Target, a YdhG-like domain-containing protein: MAAPTSVEDYLAALPEGSRAALEKLRKTIKAAAPEATETISYQMPAFKDHGRLLVAYAAFKHHCSLFPASGAVIEALGEELRPYFTGKGTIRFHGDKPLPAALVEKVVKARLEENAARSRR

Starting antibody Fv: VH: EVQLVQSGAEVKKPGESLKISCKGSGYSSEDLIIGWVRQMPGKGLEWMGIIIAEFMFIRYSPSFQGQVTISADKSISTAYLQWSSLKASDTAMYYCARLVSSNHSGNYFQYWGQGTLVTVSS VL: QSVLTQPPSVSGAPGQRVTISCTGSSSYMGAGRPVHWYQQLPGTAPKLLIYGNNKRPSGVPDRFSGSKSGTSASLAITGLQSEDEADYYCQSFDYLEFLIVFGGGTKLTVL

Predicted starting complex, target first:
């Protein structure tokens, strides 16, 4: 399989479990940030908010990850993230246990607010 | 122009800790994307890991997972490589390099630091 | 021992053409997986020589060229010069595991 040039190509190359989990994640992010655009960054899917990174995500051999790109957002959601947080700056989950949509929405909305605050500076 | 300047050579004893640095310039601090490469005396290049600071993403080579810590301080455009307890087998040249990514050309290291020689001996 | 295989050494006379191969499994070297090449002159840091299989950065002479077919990539050097004596490394990327891999390196000797 060729290296992905689109999010669709990236997802199509994944095993079914990981693909389904990331398709659900992608749909939830789109709903929470309808004006964000999609791209491939470092050969991983990413959403951008007016040119700024919003969030990124990827599948790996043994897990999937959501990259909220903000230590402040991770800290603010602390207790809700505890079941999923296994390292600095990333939210890990397995393909058979997708992230709850409500949690994903909170991450995305916090990131949108953070990006909006940076633009006013 | 993009430049990566590494901290100076180190002479250490087994068991000591060490943190070496790689300071970048000529690009936005949001674009701090630094890989670390080991070259043992007379040997080839070994990728140790990478940090993509914008994503808060760190990936280690399986051979180096748990052996070193990679980190960064975006405010000063600096990446770090750190050992908690050095071994004689850590004697090597360590390079930092900046990754460039393109959907059609892939992921490659366009810019390299000058290297930091680490010598670990009794 | 690298997952990307290069010959340990190659040699050629000034003015001649040499090639350096790089091979590996389809997960590293398969279709749509670009290969990159680095030159390391004695006592210096590596330098990007070829990227994306066959593209040259600014400042790299056109006597250096790259190609890829199947799971095999090749660096070709024509008009060989004494200053080409160096170590050469191929590199690939496994995007499914996010792993960067170097070949074992090839020492080029100019006779």
């Amino acid at each position: 399989m060729a290296a992905p040039t689109s999010v669709e190509d990236y997802l199509a190359a994944l095993p079914e479990g990981s693909r389904a989990a990331l398709e659900k994640l992608r749909k939830t992010i789109k709903a929470a940030a309808p004006e964000a655009t999609e791209t491939i960054s470092y050969q991983m899917p990413a959403f951008k908010d007016h040119g700024r990174l919003l969030v990124a995500y990827a599948a790996f051999k043994h897990h999937c990850s959501l990259f909220p790109a903000s230590g402040a957002v991770i800290e603010a959601l602390g207790e809700e993230l505890r079941p999923y947080f296994t390292g600095k700056g990333t939210i890990r989950f397995h393909g058979d246990k997708p992230l709850p949509a409500a949690l994903v929405e909170k991450v995305v909305k916090a990131r949108l607010e953070e990006n909006a605050a940076r633009s006013r500076r | 122009e993009v430049q990566l300047v590494q901290s100076g050579a180190e002479v250490k004893k087994p068991g000591e800790s060490l943190k070496i640095s790689c300071k970048g310039s000529g690009y936005s601090s949001e674009d701090l994307i630094i890989g670390w490469v080991r070259q043992m005396p007379g040997k080839g290049l070994e990728w140790m890991g990478i940090i993509i600071a914008e994503f808060m993403f760190i990936r280690y080579s399986p051979s180096f997972q748990g052996q070193v810590t990679i980190s960064a301080d975006k405010s000063i455009s600096t990446a770090y490589l750190q050992w908690s307890s050095l071994k004689a087998s850590d004697t090597a040249m360590y390079y930092c390099a900046r990754l460039v990514s393109s959907n059609h050309s892939g992921n490659y290291f366009q810019y390299w630091g000058q290297g930091t020689l680490v010598t670990v001996s009794s | 021992q690298s997952v990307l295989t290069q010959p340990p050494s190659v040699s050629g006379a000034p003015g001649q053409r040499v090639t350096i191969s790089c091979t590996g499994s389809s997960s590293y070297m398969g279709a749509g997986r670009p290969v990159h090449w680095y030159q390391q002159l004695p006592g210096t840091a590596p330098k990007l020589l070829i990227y994306g299989n066959n593209k040259r950065p600014s400042g790299v002479p056109d006597r250096f060229s790259g190609s890829k077919s199947g799971t095999s990539a090749s660096l070709a050097i024509t008009g060989l010069q004494s200053e080409d004596e160096a170590d050469y490394y191929c590199q690939s990327f496994d995007y499914l595991e996010f792993l960067i891999v170097f070949g074992g390196g090839t020492k080029l000797t100019v006779l």

The site centred on the target loop residues Y42 and Q43 and a largely hydrophobic patch that included M44, L53, A56, F60 and F67. In the starting design, heavy-chain F55 and F57 of CDR-H2 covered the patch, while heavy-chain I33, I52 and S101 surrounded target Y42. The light chain met target Q43, M44, K61 and the N-terminal segment.

Numbering runs sequentially along each chain rather than following an antibody scheme. Every structure and binding outcome here comes from computation, not experiment.

## Trial 1: Heavy-chain M56T

The CDR-H2 edit M56T gave a predicted loss of affinity and was set aside. Methionine had lain along target A69, S70, G71 and G89. Threonine kept S70 and hydrogen-bonded to the G89 backbone, and heavy-chain N107 reached target Q43, but these contacts apparently did not make up for the methionine.

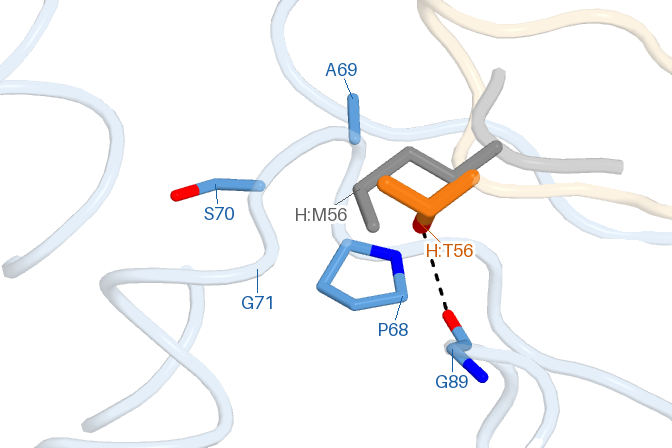
Heavy-chain M56T near target A69, S70, G71 and G89, with the old side chain gray, the new one orange and target residues blue. Dashes in these pictures mark polar contacts in a single prediction; a bond that most other predictions lack is treated as absent in the text.

## Trial 2: Heavy-chain N103I and H104S

Pairing N103I with H104S in CDR-H3 left predicted affinity about the same, so the starting design stood. Isoleucine touched target I40, as asparagine had, and added T5, while serine gave up histidine's faint contact with T5. Heavy-chain E30 also formed a salt bridge with target R118, without evident net benefit.

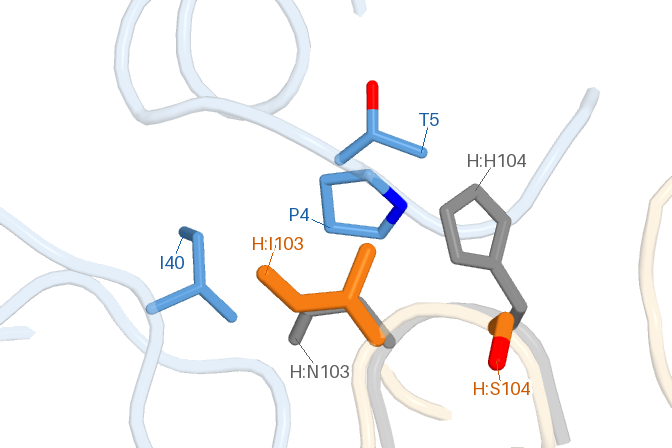
Heavy-chain N103I and H104S beside target P4, T5 and I40.

## Trial 3: Heavy-chain F55H and G106Q

Together, F55H in CDR-H2 and G106Q in CDR-H3 were expected to reduce affinity sharply, and neither was kept. Phenylalanine had nestled among target S41, Y42, M44, L53 and A56, whereas glycine only grazed Q43. The variant could not be placed reliably on the target. A more polar ring in a hydrophobic site is a plausible cause, although the glutamine may have contributed.

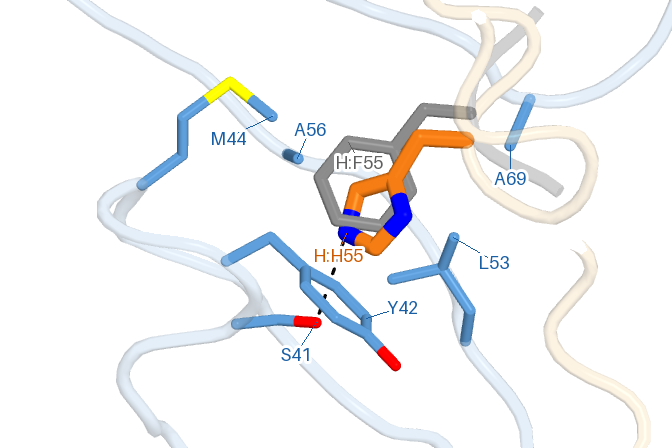
Heavy-chain F55H with target Y42, M44, L53 and A56.

## Trial 4: Heavy-chain F55R and light-chain Y95D

A large predicted loss followed heavy-chain F55R with light-chain Y95D, and both were discarded. Charged side chains replaced the phenylalanine on the hydrophobic patch and the CDR-L3 tyrosine that had rested against target A3, P4 and Q43. No dependable binding geometry emerged. Burying a charge is generally costly, but the loss could not be assigned to either edit.

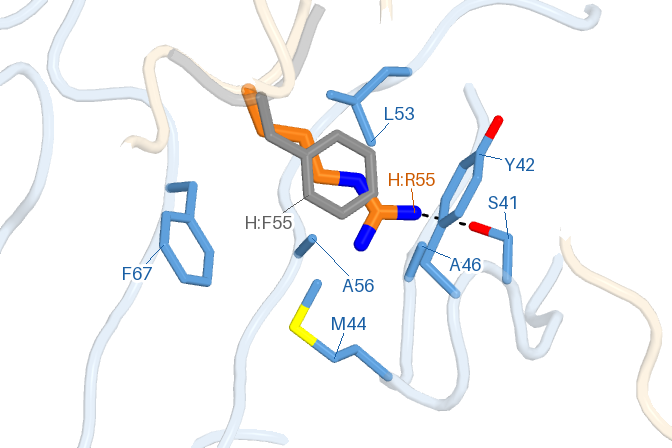
Heavy-chain F55R with target Y42, M44, L53, A56 and F67.

## Trial 5: Heavy-chain M56D and N103G

Combining M56D and N103G produced a predicted gain, making this the best design so far. Aspartate contacted target P68 and G89, leaving the A69 to G71 stretch. Glycine gave up target I40 and hydrogen-bonded through its backbone to Q43. Heavy-chain S101 also bonded to target Q43, heavy-chain H104 settled against target T5, and light-chain P34 met target A3. Glycine's flexibility may have helped CDR-H3 fit, though neither edit was tested alone.

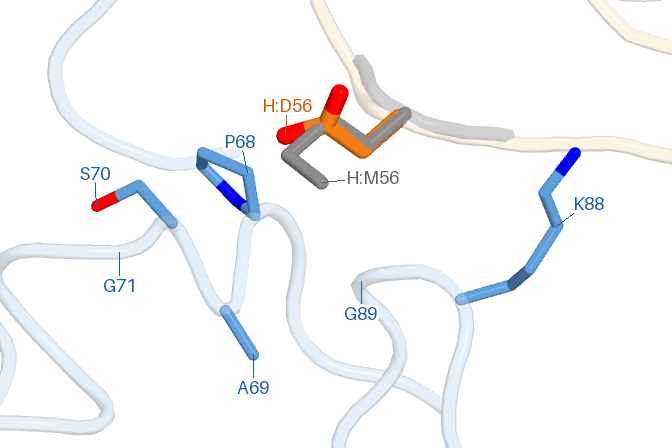
Heavy-chain M56D beside target P68, A69, S70 and G89.

## Trial 6: Heavy-chain S101T and light-chain R33N

Heavy-chain S101T with light-chain R33N was expected to reduce affinity and was not carried forward. In CDR-H3, threonine stayed against target Y42 but lacked serine's hydrogen bond to Q43. In CDR-L1, arginine had lain against target M1 and bonded to its backbone, whereas asparagine scarcely reached it. Light-chain P34 and Y95 also lost target A3 and P4, respectively. Either edit could have been responsible.

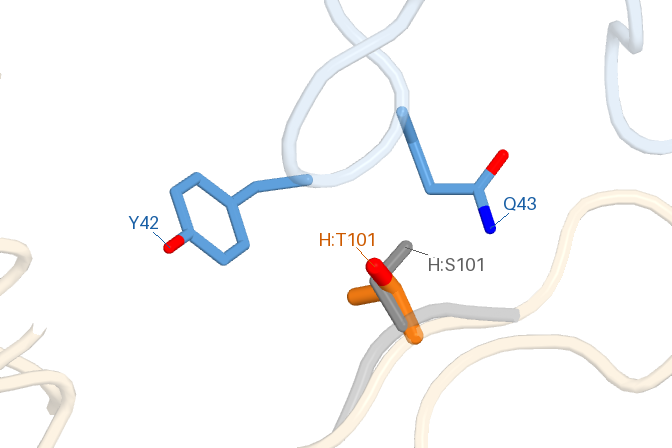
Heavy-chain S101T beside target Y42 and Q43.

## Trial 7: Heavy-chain E54I and H104Y

The edits E54I and H104Y brought a predicted loss and were dropped. Each new side chain kept its predecessor's partner, target L53 for isoleucine and T5 for tyrosine. Nearby, however, heavy-chain F55 lost target Y42, heavy-chain D56 lost target P68, and heavy-chain S101 no longer bonded to target Q43. The replacements may have shifted their loops enough to disturb these neighbours.

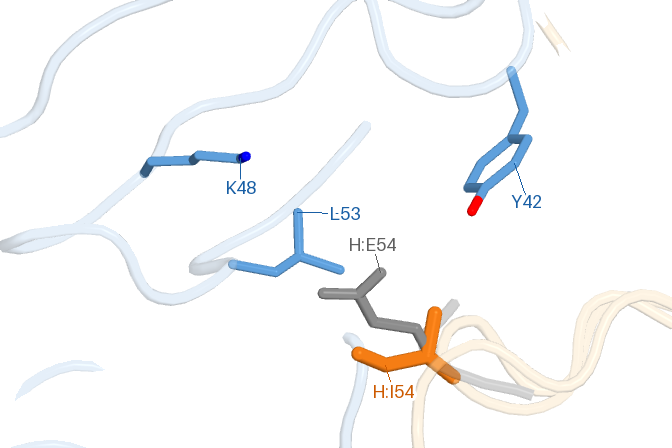
Heavy-chain E54I with target Y42, K48 and L53.

## Trial 8: Heavy-chain S101D and light-chain R33N

For heavy-chain S101D with light-chain R33N, the result was a predicted loss, leaving the trial 5 design in place. Aspartate traded serine's hydrogen bond to target Q43 for one to the Y42 backbone, and heavy-chain N107 bonded to Q43 instead. The new asparagine only brushed target M1, A2 and A3. Heavy-chain F55 parted from target Y42 and light-chain P34 from target A3, so lost packing may have outweighed the new bonds.

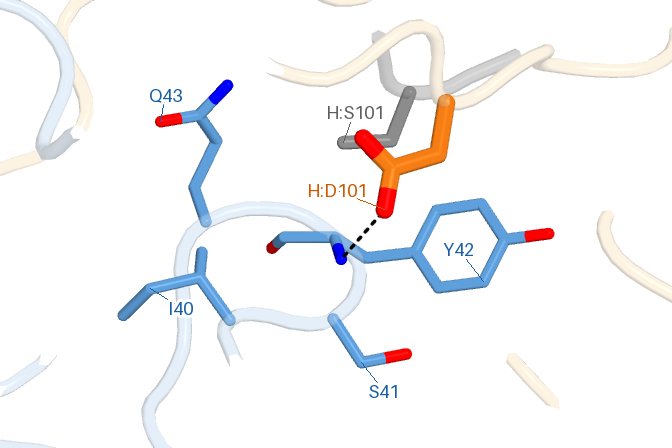
Heavy-chain S101D beside target I40, S41, Y42 and Q43.

## Trial 9: Heavy-chain G106N and light-chain E97A

Heavy-chain G106N and light-chain E97A were expected to reduce affinity greatly, and the pair was rejected. Asparagine, like glycine, hardly met target Q43. Alanine removed the CDR-L3 glutamate's contact with target K61, and perhaps a favourable attraction between their charges. Heavy-chain S101 also lost its bond to target Q43, and light-chain P34 its contact with target A3. Strain from replacing a loop glycine was another possible cause.

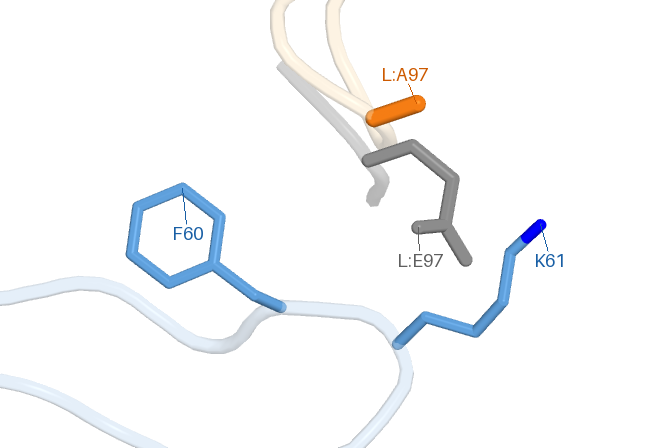
Light-chain E97A beside target F60 and K61.

## Trial 10: Heavy-chain D56E and light-chain P34H

Predicted affinity held roughly steady with heavy-chain D56E and light-chain P34H, and neither was adopted. Glutamate preserved the negative charge and the contact with target P68 but lost G89. Histidine only skimmed target A3, where proline had packed. New hydrogen bonds to target Q43, from heavy-chain N107 and the heavy-chain S102 backbone, may have compensated.

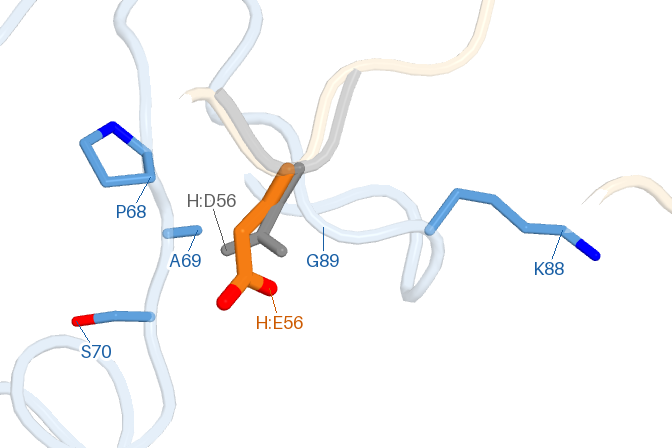
Heavy-chain D56E near target P68, K88 and G89.

## Trial 11: Light-chain R33N

On its own, R33N gave a predicted loss and was not retained. Arginine's packing and hydrogen bond at target M1 gave way to glancing contacts with M1 and A3. Light-chain F98 gained target Y42, but light-chain P34 lost target A3 and heavy-chain S101 lost its bond to target Q43. This edit could therefore account for trials 6 and 8, leaving the effects of heavy-chain S101T and S101D unresolved.

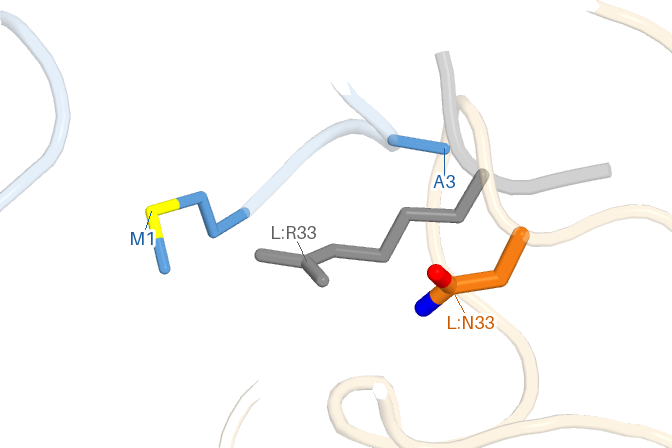
Light-chain R33N beside target M1 and A3.

## Trial 12: Heavy-chain H104S

The single edit H104S made no appreciable difference to predicted affinity, and the best design so far was unchanged. Histidine had rested on target T5, while the smaller serine only grazed A3 and T5. The hydrogen bond from heavy-chain S101 to target Q43 also disappeared, suggesting that neither interaction was essential here.

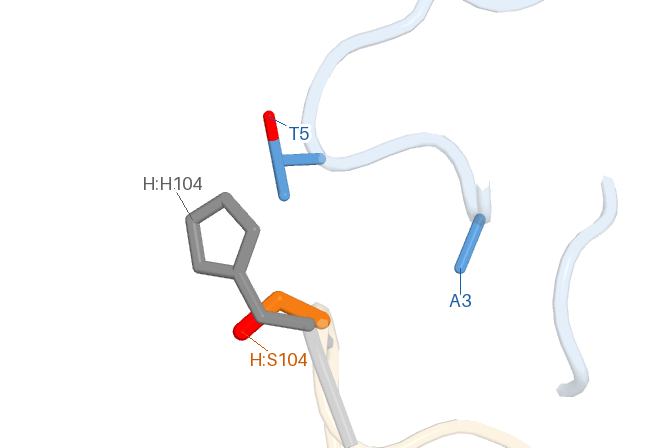
Heavy-chain H104S near target A3 and T5.

## Trial 13: Heavy-chain F57W and H104S

F57W together with H104S was expected to enhance affinity, and both were carried forward. Tryptophan kept phenylalanine's contacts with target F60 and F67 and extended to M44 and T90. Serine again made only marginal contact, and heavy-chain D56 lost target G89. Because H104S alone had been neutral in the same background, the gain most likely came from the larger ring covering more of the hydrophobic patch.

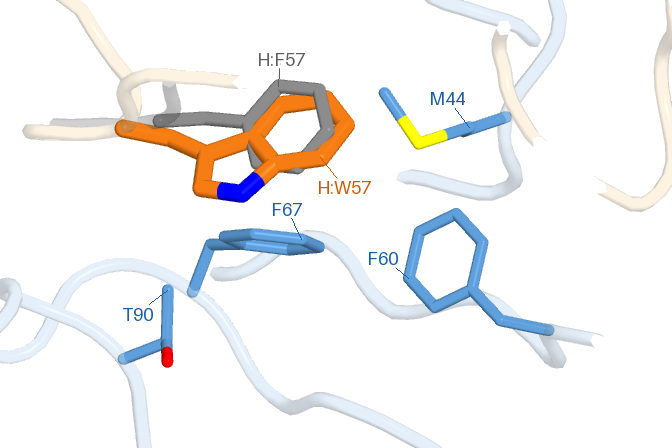
Heavy-chain F57W among target M44, F60, F67 and T90.

## Trial 14: Heavy-chain I33A

In CDR-H1, I33A yielded a large predicted gain and joined the best design so far. Alanine still touched target Y42 despite its smaller size. Heavy-chain L99 now also met that tyrosine, heavy-chain S101 bonded to the backbone of target Q43, and heavy-chain N107 packed against the same glutamine. Isoleucine had probably crowded the site, so that trimming it let CDR-H3 close around the target loop.

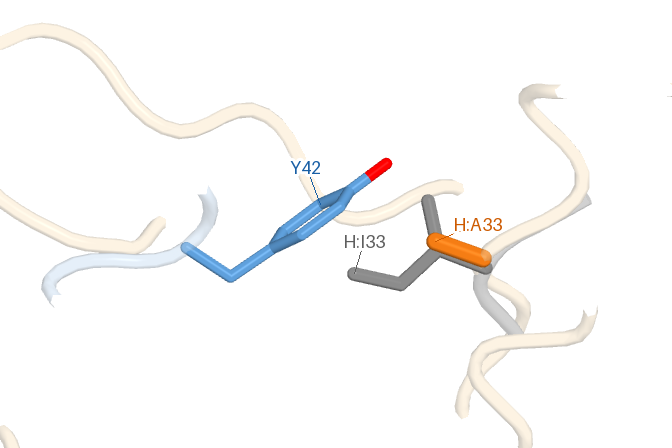
Heavy-chain I33A beside target Y42.

## Trial 15: Light-chain R33V

With R33V, predicted affinity was essentially unchanged, so arginine stayed. Valine lost the hydrogen bond to target M1 and only brushed M1 and A2. Losing that bond thus seems insufficient to explain the cost of asparagine. Valine spared the contact between light-chain P34 and target A3, but the two edits were made in different backgrounds, and the contacts do not settle the difference.

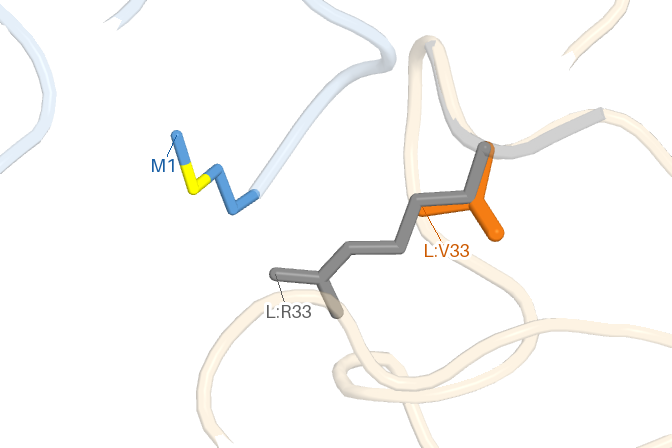
Light-chain R33V beside target M1.

## The final design and its interface

The best design overall came from trial 14: VH: EVQLVQSGAEVKKPGESLKISCKGSGYSSEDLAIGWVRQMPGKGLEWMGIIIAEFDWIRYSPSFQGQVTISADKSISTAYLQWSSLKASDTAMYYCARLVSSGSSGNYFQYWGQGTLVTVSS VL: QSVLTQPPSVSGAPGQRVTISCTGSSSYMGAGRPVHWYQQLPGTAPKLLIYGNNKRPSGVPDRFSGSKSGTSASLAITGLQSEDEADYYCQSFDYLEFLIVFGGGTKLTVL

It carried heavy-chain I33A, M56D, F57W, N103G and H104S, with the light chain unchanged. Its interface was modelled with confidence, and it showed a large predicted gain over the start.

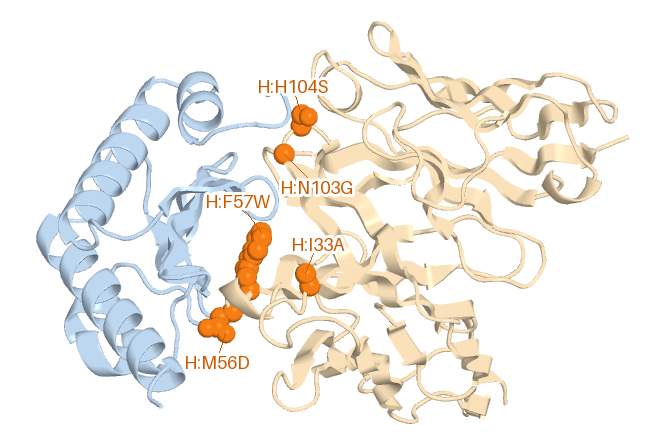
The final complex, with the target pale blue, the binder pale orange and side chains that differ from the start as orange spheres.

The predictions favoured large aromatic side chains on the target's hydrophobic patch, with phenylalanine at heavy-chain 55 and tryptophan at 57. Around target Y42 and Q43 they favoured small ones, above all alanine at heavy-chain 33, accompanied by hydrogen bonds from heavy-chain S101, G103 and N107. Aspartate at heavy-chain 56 and glycine at 103 were favoured as a pair. The light-chain residues worth preserving appeared to be the aromatic Y95 against target A3 and Q43 and the acidic E97 beside target K61, although both were changed only in paired edits. Heavy-chain 104 accepted histidine or serine, and light-chain 33 arginine or valine.

Single edits argued against bulky isoleucine at heavy-chain 33, threonine at heavy-chain 56 and asparagine at light-chain 33. Paired edits argued, less specifically, against polar or charged residues at heavy-chain 55, replacing heavy-chain G106, and combining heavy-chain E54I with H104Y.